Student: The target is a bacterial PilZ domain-containing protein. Its sequence is: MELETDMERRWSDRLHVALDAVLLPQDSPLERCRTRDIGLEGAFLCTRQPRFRTGTRLDVEFLVPRDGELARRCLPALVIHHAEDGLGVMFLAFDQQTFRSIEELVYGTASLRLGAGN

The starting design is a 69-residue minibinder: MLSEEELEEFDREMDRETEPLNRELNEVLDELIEENEDPDEDVLSRLFRRAHRKFLRRFMRIQKKYANQ

Predicted complex (target, then binder):
Amino acid sequence: MELETDMERRWSDRLHVALDAVLLPQDSPLERCRTRDIGLEGAFLCTRQPRFRTGTRLDVEFLVPRDGELARRCLPALVIHHAEDGLGVMFLAFDQQTFRSIEELVYGTASLRLGAGN
Amino acid sequence: MLSEEELEEFDREMDRETEPLNRELNEVLDELIEENEDPDEDVLSRLFRRAHRKFLRRFMRIQKKYANQ
């Protein structure tokens, strides 16, 4: 019960942080941007010219710490919202590796949530 | 503590249980996008929220299974 409730809260939470990111569209040039916020479900990406419509598939690439250096993590995403100053995206991959990558990016520590009730 | 073998089993079970969800979501998205040039934001949001809820429930069930060892 408590673990499930805590996990549900973390799943919807957003960290308000500016992270460097790269948009990797399927059929157009890459675009550098920054997040306004990011969470386990997705992110809001700052861009002045929202040239991607809702329903557009693209990859978002982030730099995350790993073993004392930076590693690139590429997450598949879908544009679900656009505004004058940016794009809201949701991550398309529902697997443990992707979940851990996002968790590392957002919270700085990779871990399985085993035994969290301790 | 989980052994390396138990962690590998956890990962395999997670992948096996989430693969159908990813496939289902992508199939529904492909159909929706083919039928609509600019899909409604509310429709997309509800679709993702439903998919994320299914994933979360499976993830927590499996995580709890291994956390009780």
């Amino acid at each position: 019960m408590e673990l499930e409730t805590d996990m549900e809260r973390r799943w919807s939470d957003r960290l308000h942080v500016a992270l460097d990111a790269v948009l990797l569209p399927q059929d157009s040039p890459l675009e550098r941007c920054r997040t306004r916020d990011i969470g386990l479900e997705g992110a809001f990406l700052c861009t002045r010219q929202p040239r991607f419509r809702t329903g557009t598939r693209l990859d978002v690439e982030f730099l995350v710490p790993r073993d004392g250096e930076l590693a690139r993590r590429c997450l598949p995403a879908l544009v679900i919202h656009h505004a004058e100053d940016g794009l809201g995206v949701m991550f398309l991959a529902f697997d443990q590796q992707t979940f851990r990558s996002i968790e590392e990016l957002v919270y700085g520590t990779a871990s399985l949530r085993l035994g969290a009730g301790n | 503590m989980l052994s390396e073998e138990e962690l590998e089993e956890f990962d395999r079970e997670m992948d096996r249980e989430t693969e159908p969800l990813n496939r289902e979501l992508n199939e529904v998205l492909d159909e929706l996008i083919e039928e609509n040039e600019d899909p409604d934001e509310d429709v997309l949001s509800r679709l993702f929220r439903r998919a994320h809820r299914k994933f979360l429930r499976r993830f927590m069930r499996i995580q709890k299974k291994y956390a009780n060892q």

Where does it sit?

Tutor: Its two helices lie across a largely hydrophobic patch of strands and loops, bordered by target helices and charged side chains. Every structure and change in binding we discuss is predicted rather than measured.

Student: In round one, would you expect mutating the binder's phenylalanine 59 to glutamine to loosen its hold?

Tutor: No, the predicted hold is about the same, so the starting design stays. On the second helix, Phe59 rests against target Phe99. Glutamine keeps that contact and hydrogen-bonds to target Gln96. The first helix also gains contacts, but the binder's connecting loop loses its hydrogen bonds to target Thr54, so gains and losses may cancel.

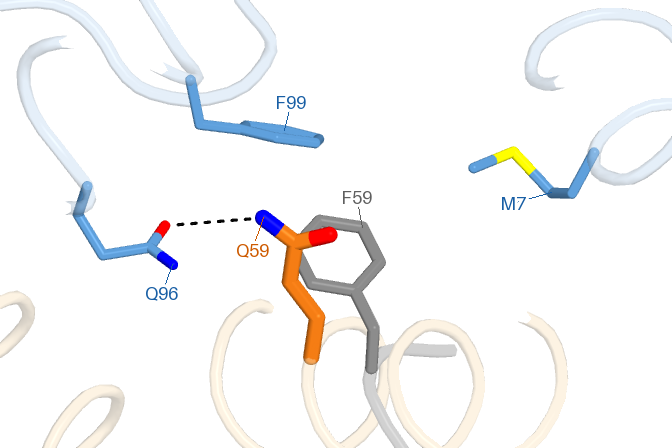
Phenylalanine 59 to glutamine near target Met7, Gln96 and Phe99, with the old side chain gray, the new one orange and target residues blue. Dashes in these pictures mark polar contacts in a single prediction; the text follows the consensus of the predictions, so the two can differ.

Student: Does glutamate 41 to lysine give the target a stronger partner?

Tutor: No, a weaker one is predicted. Binder Glu41, early in the second helix, touches target His81 and hydrogen-bonds to it. Lysine reverses the charge and cannot accept a hydrogen bond, which may matter, though the variant has no reliable pose.

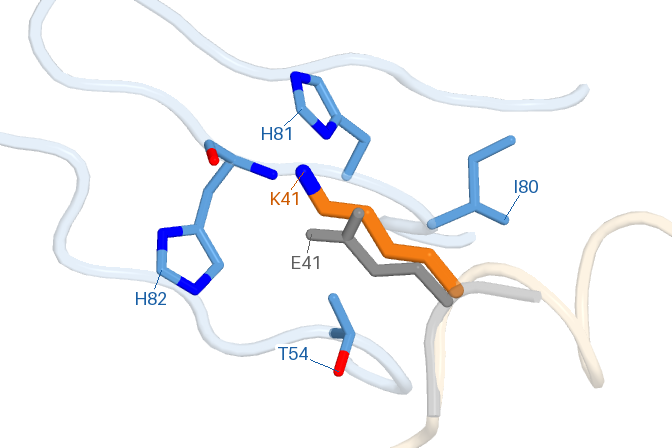
Glutamate 41 to lysine, overlaid on the earlier pose near target Thr54 and His81.

Student: Tell me whether aspartate 11 to glutamate, with glutamate 41 to arginine, leaves binding better or worse.

Tutor: Worse, by prediction, and the new contacts are uncertain. Asp11, on the binder's first helix, only grazes target Gln96. Another positive residue facing target His81 is a plausible cause, but neither mutation is tested alone.

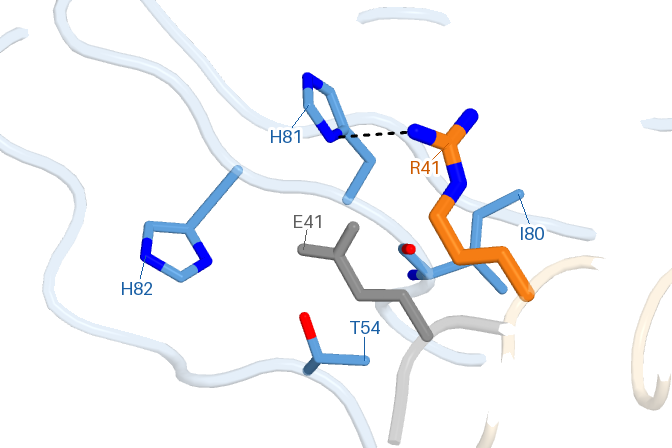
Glutamate 41 to arginine near target Thr54, Ile80, His81 and His82.

Student: My colleague thinks leucine 56 to isoleucine binds more poorly. Is that true?

Tutor: Yes, the prediction agrees. Leu56, on the second helix, nestles against target Met7, Glu8 and Trp11. Isoleucine branches nearer the backbone and may fit less well there, although no dependable pose shows this.

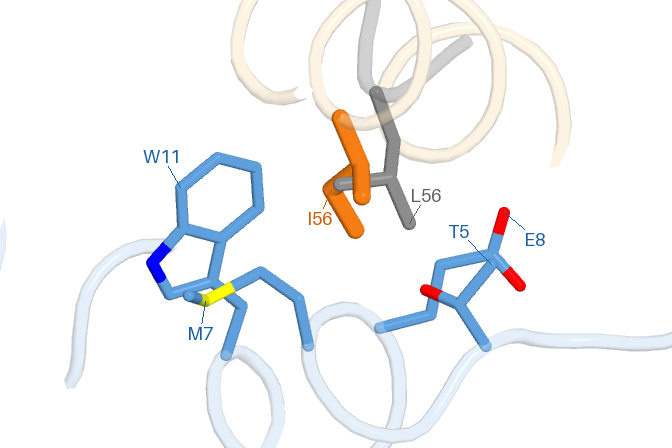
Leucine 56 to isoleucine near target Met7, Glu8 and Trp11.

Student: Would you expect glutamate 37 to leucine, with glutamate 41 to lysine, to loosen the hold?

Tutor: Yes, the predicted hold loosens greatly. Glu37, in the binder's connecting loop, forms a salt bridge with target Arg53, which leucine cannot do. That loss may add to the cost of lysine alone, but the variant's placement is uncertain.

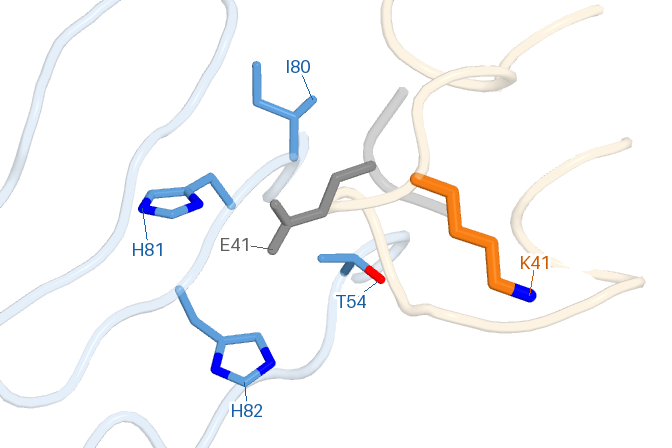
Glutamate 41 to lysine, superimposed on the earlier pose by target Ile80 and His81.

Student: Do methionine 14 to phenylalanine and isoleucine 33 to valine make a stronger partner?

Tutor: No, a weaker one is expected. On the first helix, Met14 meets target Gln96 and Ile33 meets target Gly55. A rigid ring might crowd one spot and a shorter side chain leave a gap at the other. Without a trustworthy pose or separate mutations, the cause stays open.

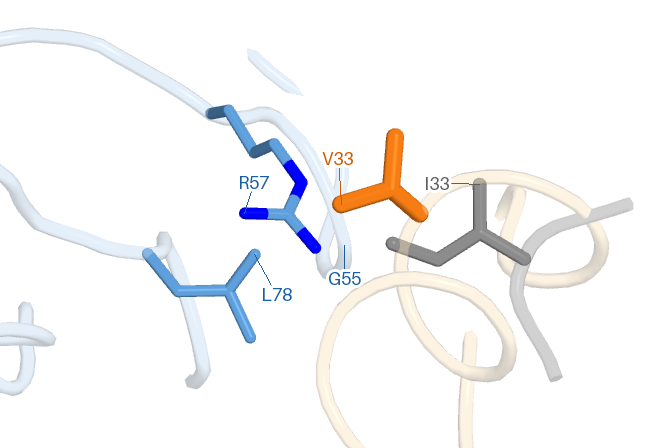
Isoleucine 33 to valine, overlaid on the earlier pose near target Gly55, Arg57 and Leu78.

Student: Is binding better or worse with asparagine 22 to valine and leucine 29 to alanine?

Tutor: Worse, as modelled. On the first helix, Asn22 hydrogen-bonds to the backbone of target Phe94, and Leu29 leans on target Leu78. Valine cannot make that bond and alanine has little reach, so either could be responsible. The new contacts are unresolved.

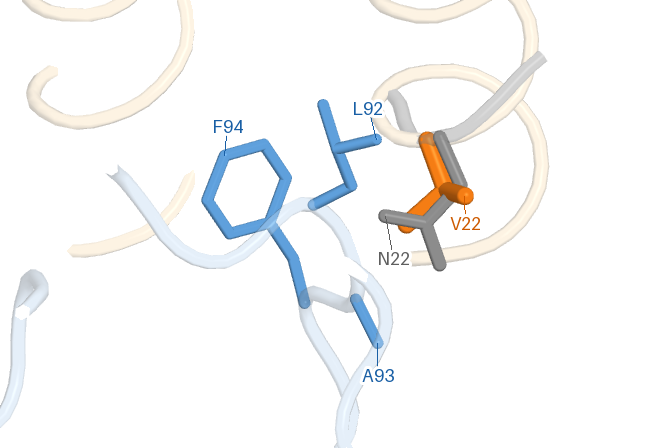
Asparagine 22 to valine, overlaid on the earlier pose near target Leu92, Ala93 and Phe94.

Student: Is my colleague right that leucine 29 to isoleucine binds more poorly?

Tutor: No, it is predicted to bind more strongly, and it replaces the start as the best design so far. Both side chains contact target Leu78. Nearby, binder Asn26 gains a hydrogen bond to the backbone of target Leu92, while the connecting loop loses its bonds to target Thr54. The different branching may let the helix settle more favorably.

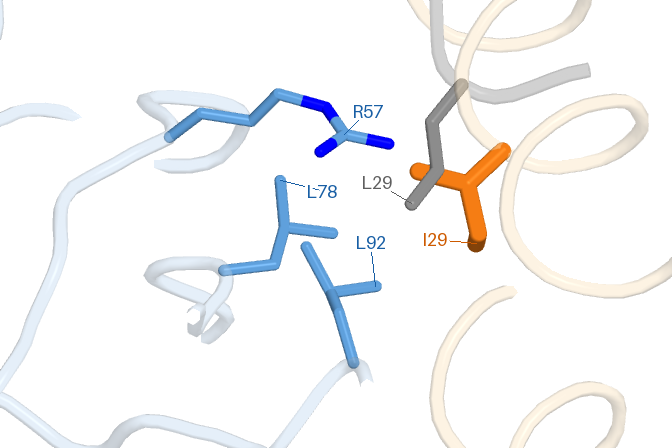
Leucine 29 to isoleucine near target Arg57, Leu78 and Leu92.

Student: With Ile29 in place, would you expect the binder's arginine 57 to leucine to loosen the hold?

Tutor: Yes, it loosens in the prediction. This second-helix arginine only brushes target Glu4, and leucine finds no lasting contact. Binder Asn26 also loses its new bond to target Leu92. Removing a positive charge near an acidic stretch may hurt, but the local contacts explain little.

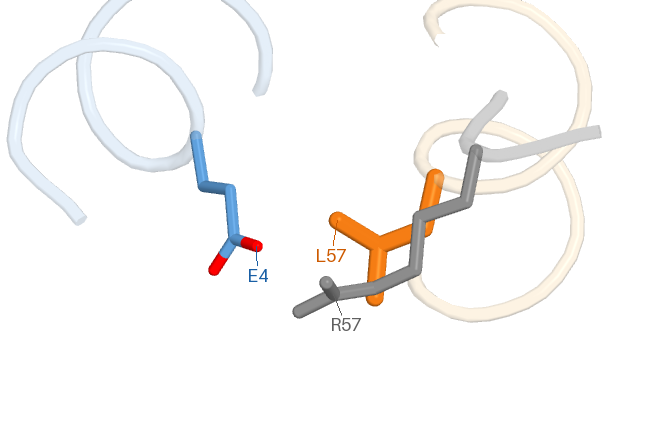
Binder arginine 57 to leucine near target Glu4.

Student: Do alanine 51 to tryptophan and leucine 56 to tyrosine give a stronger partner than the best design so far?

Tutor: No, a far weaker one is predicted. On the second helix, Ala51 sits against target Phe94 and Leu56 against target Met7. Large aromatic rings may overfill these spaces, though no reliable pose emerges and neither mutation can be singled out.

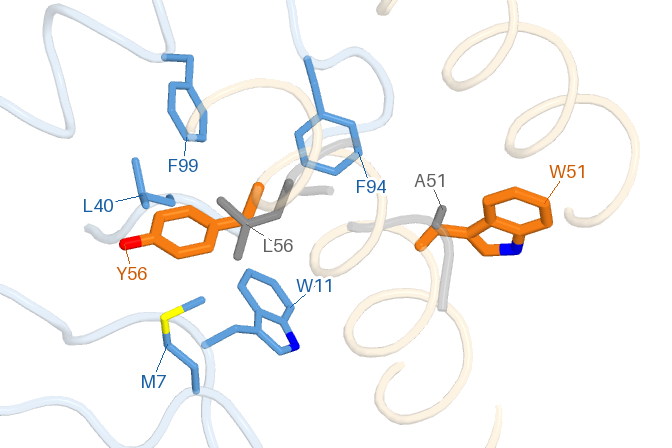
Alanine 51 to tryptophan and leucine 56 to tyrosine near target Met7, Trp11 and Phe94.

Student: Tell me whether phenylalanine 48 to valine leaves binding better or worse.

Tutor: Better, by prediction, so Val48 is carried forward with Ile29. From the second helix, Phe48 spans target Leu78, Met90 and Leu92, whereas valine reaches just Leu78. The binder shifts: its Glu41 and Leu44 meet target Thr54, and Glu41 bonds to the backbone of target His82, while some packing on target Gly55 and Leu78 is lost. The smaller side chain probably permits a different seating.

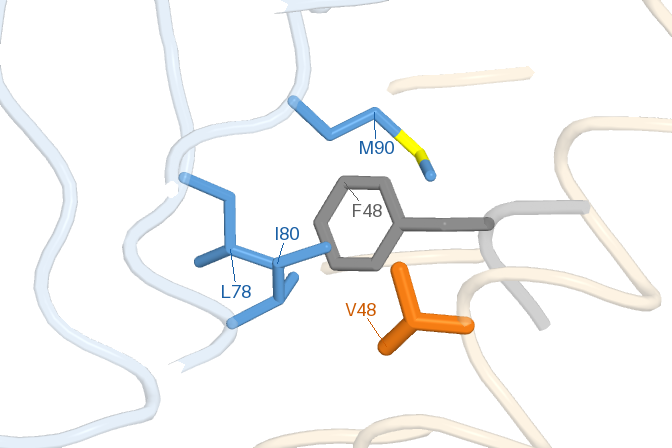
Phenylalanine 48 to valine near target Leu78, Ile80 and Met90, with the old binder overlaid on the new pose.

Student: My colleague suspects that serine 3 to threonine, with leucine 7 to glutamate, binds more poorly. Is that so?

Tutor: No, predicted binding is far stronger, and both mutations are kept. Neither residue at position 3, in the opening loop, holds a steady target contact, nor does Leu7 on the first helix. Glu7, however, forms salt bridges with target Arg66 and Arg100. Binder Asp11 and Asp15 gain packing on target Gln96 and Asp95, while binder Thr18 and Leu21 leave target Phe94. Charge pairing is a plausible explanation, though this round does not separate the mutations.

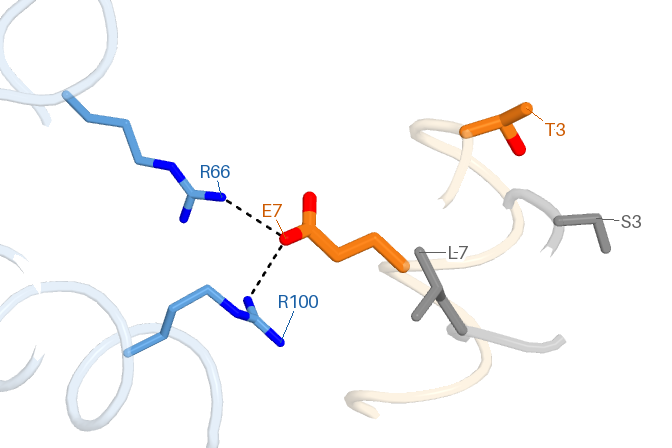
Leucine 7 to glutamate and serine 3 to threonine, with target Arg66 and Arg100.

Student: On that design, would you expect histidine 52 to arginine to loosen the hold?

Tutor: Yes, the computed hold loosens. His52, on the second helix, touches target Glu41 and Met90 and bonds to the backbone of target Phe91. Arginine keeps these, adding a backbone bond to target Leu40 and contact with target Phe94. Yet binder Glu7 loses its salt bridges, so fitting the longer side chain may cost more elsewhere than it gains locally.

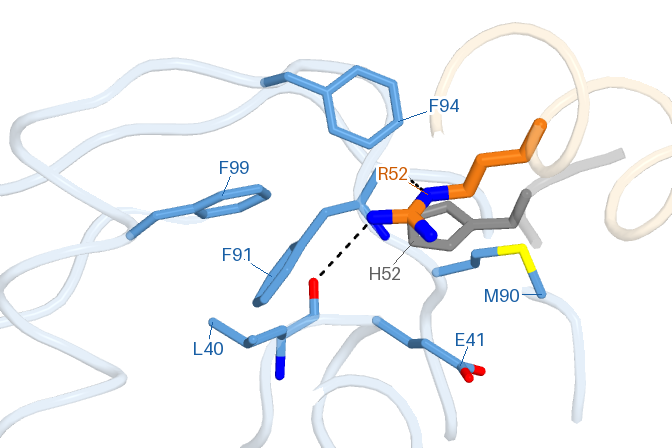
Histidine 52 to arginine near target Leu40, Glu41, Met90, Phe91 and Phe94.

Student: Does glutamate 7 to glutamine give a stronger partner than the best design so far?

Tutor: No, a weaker one is predicted. Glutamine is similar in size but neutral, so the salt bridges to target Arg66 and Arg100 go, leaving only a glancing touch on Arg100. Binder Arg53 also leaves target Trp11. Since binder Thr3 is still present, this suggests that the negative charge itself matters.

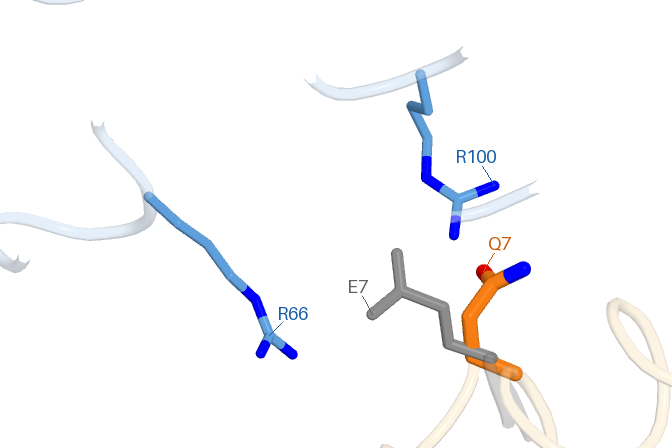
Glutamate 7 to glutamine near target Arg66 and Arg100.

Student: Is binding better or worse with serine 45 to alanine and phenylalanine 59 to glutamine?

Tutor: Far worse, as modelled. Position 45, on the second helix, skims target Ile80 either way. Phe59 now lies against both target Phe94 and Phe99, which glutamine hardly reaches, and salt bridges from binder Glu7 and Arg53 are lost. Glutamine is tolerated in the starting design, so the ring may matter more in this pose, though alanine could contribute.

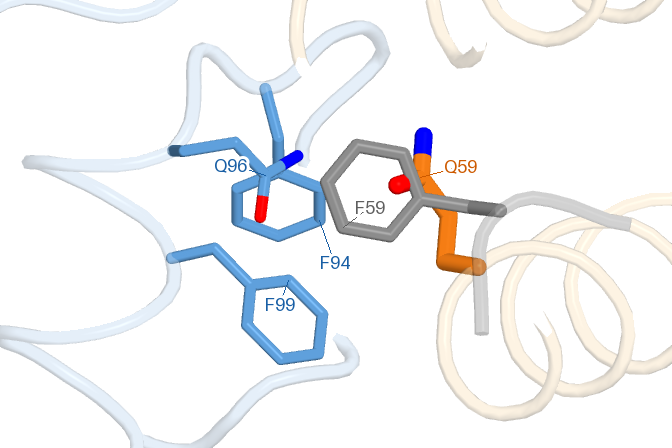
Phenylalanine 59 to glutamine near target Phe94, Gln96 and Phe99.

Student: Is it true, as my colleague thinks, that histidine 52 to serine with phenylalanine 59 to glutamine binds more poorly?

Tutor: Yes, far more poorly in the prediction. Serine keeps contact with target Met90 but loses target Glu41 and the bond to target Phe91. The binder moves, its Gln59 merely brushes target residues 91 to 93, and its Glu7 parts from target Arg66. Both mutations plausibly remove support, in unknown shares.

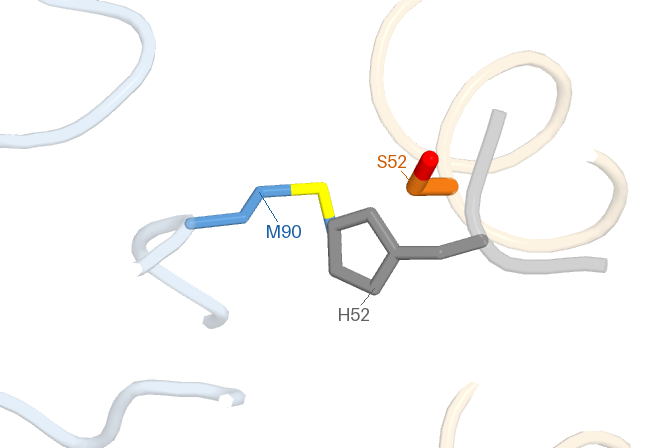
Histidine 52 to serine near target Met90, with the old binder overlaid on the new pose.

Student: Which design is best overall?

Tutor: The one from round twelve, predicted to bind far better than the start, with a confidently modelled interface. It carries serine 3 to threonine, leucine 7 to glutamate, leucine 29 to isoleucine and phenylalanine 48 to valine: MLTEEEEEEFDREMDRETEPLNRELNEVIDELIEENEDPDEDVLSRLVRRAHRKFLRRFMRIQKKYANQ

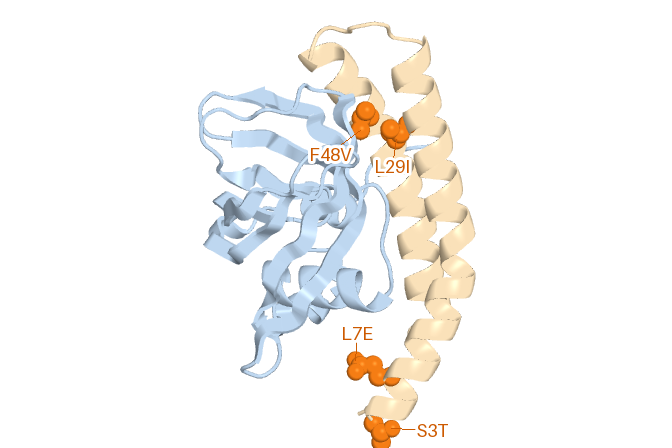
The final complex, with the target pale blue, the binder pale orange and side chains that differ from the start as orange spheres.

Student: So what does this target want from a binder?

Tutor: The predictions favor compact, branched hydrophobic residues over the target's strands: Ile29 against Leu78 and Leu92, and Val48 against Leu78, Ile80 and Met90 in the final pose. Further along, binder Phe55, Leu56, Phe59 and Met60 cover the target's aromatic Trp11, Phe94 and Phe99.

Around that core, they favor a negative charge at binder position 7, facing target Arg66 and Arg100, and glutamate at 41, beside target His81. Binder Asn22, Asn26 and His52 supply hydrogen bonds to the target's backbone, while binder Arg53 and Arg57 pair with target glutamates.

They argue against a positive charge at binder position 41, arginine at 52, isoleucine at 56 and leucine at 57. Bulky rings at 51 and 56 together also fare badly, as does glutamine at 59 in both pairings on the final design. Extra contacts at one position are worth little if they appear to cost the salt bridges at another.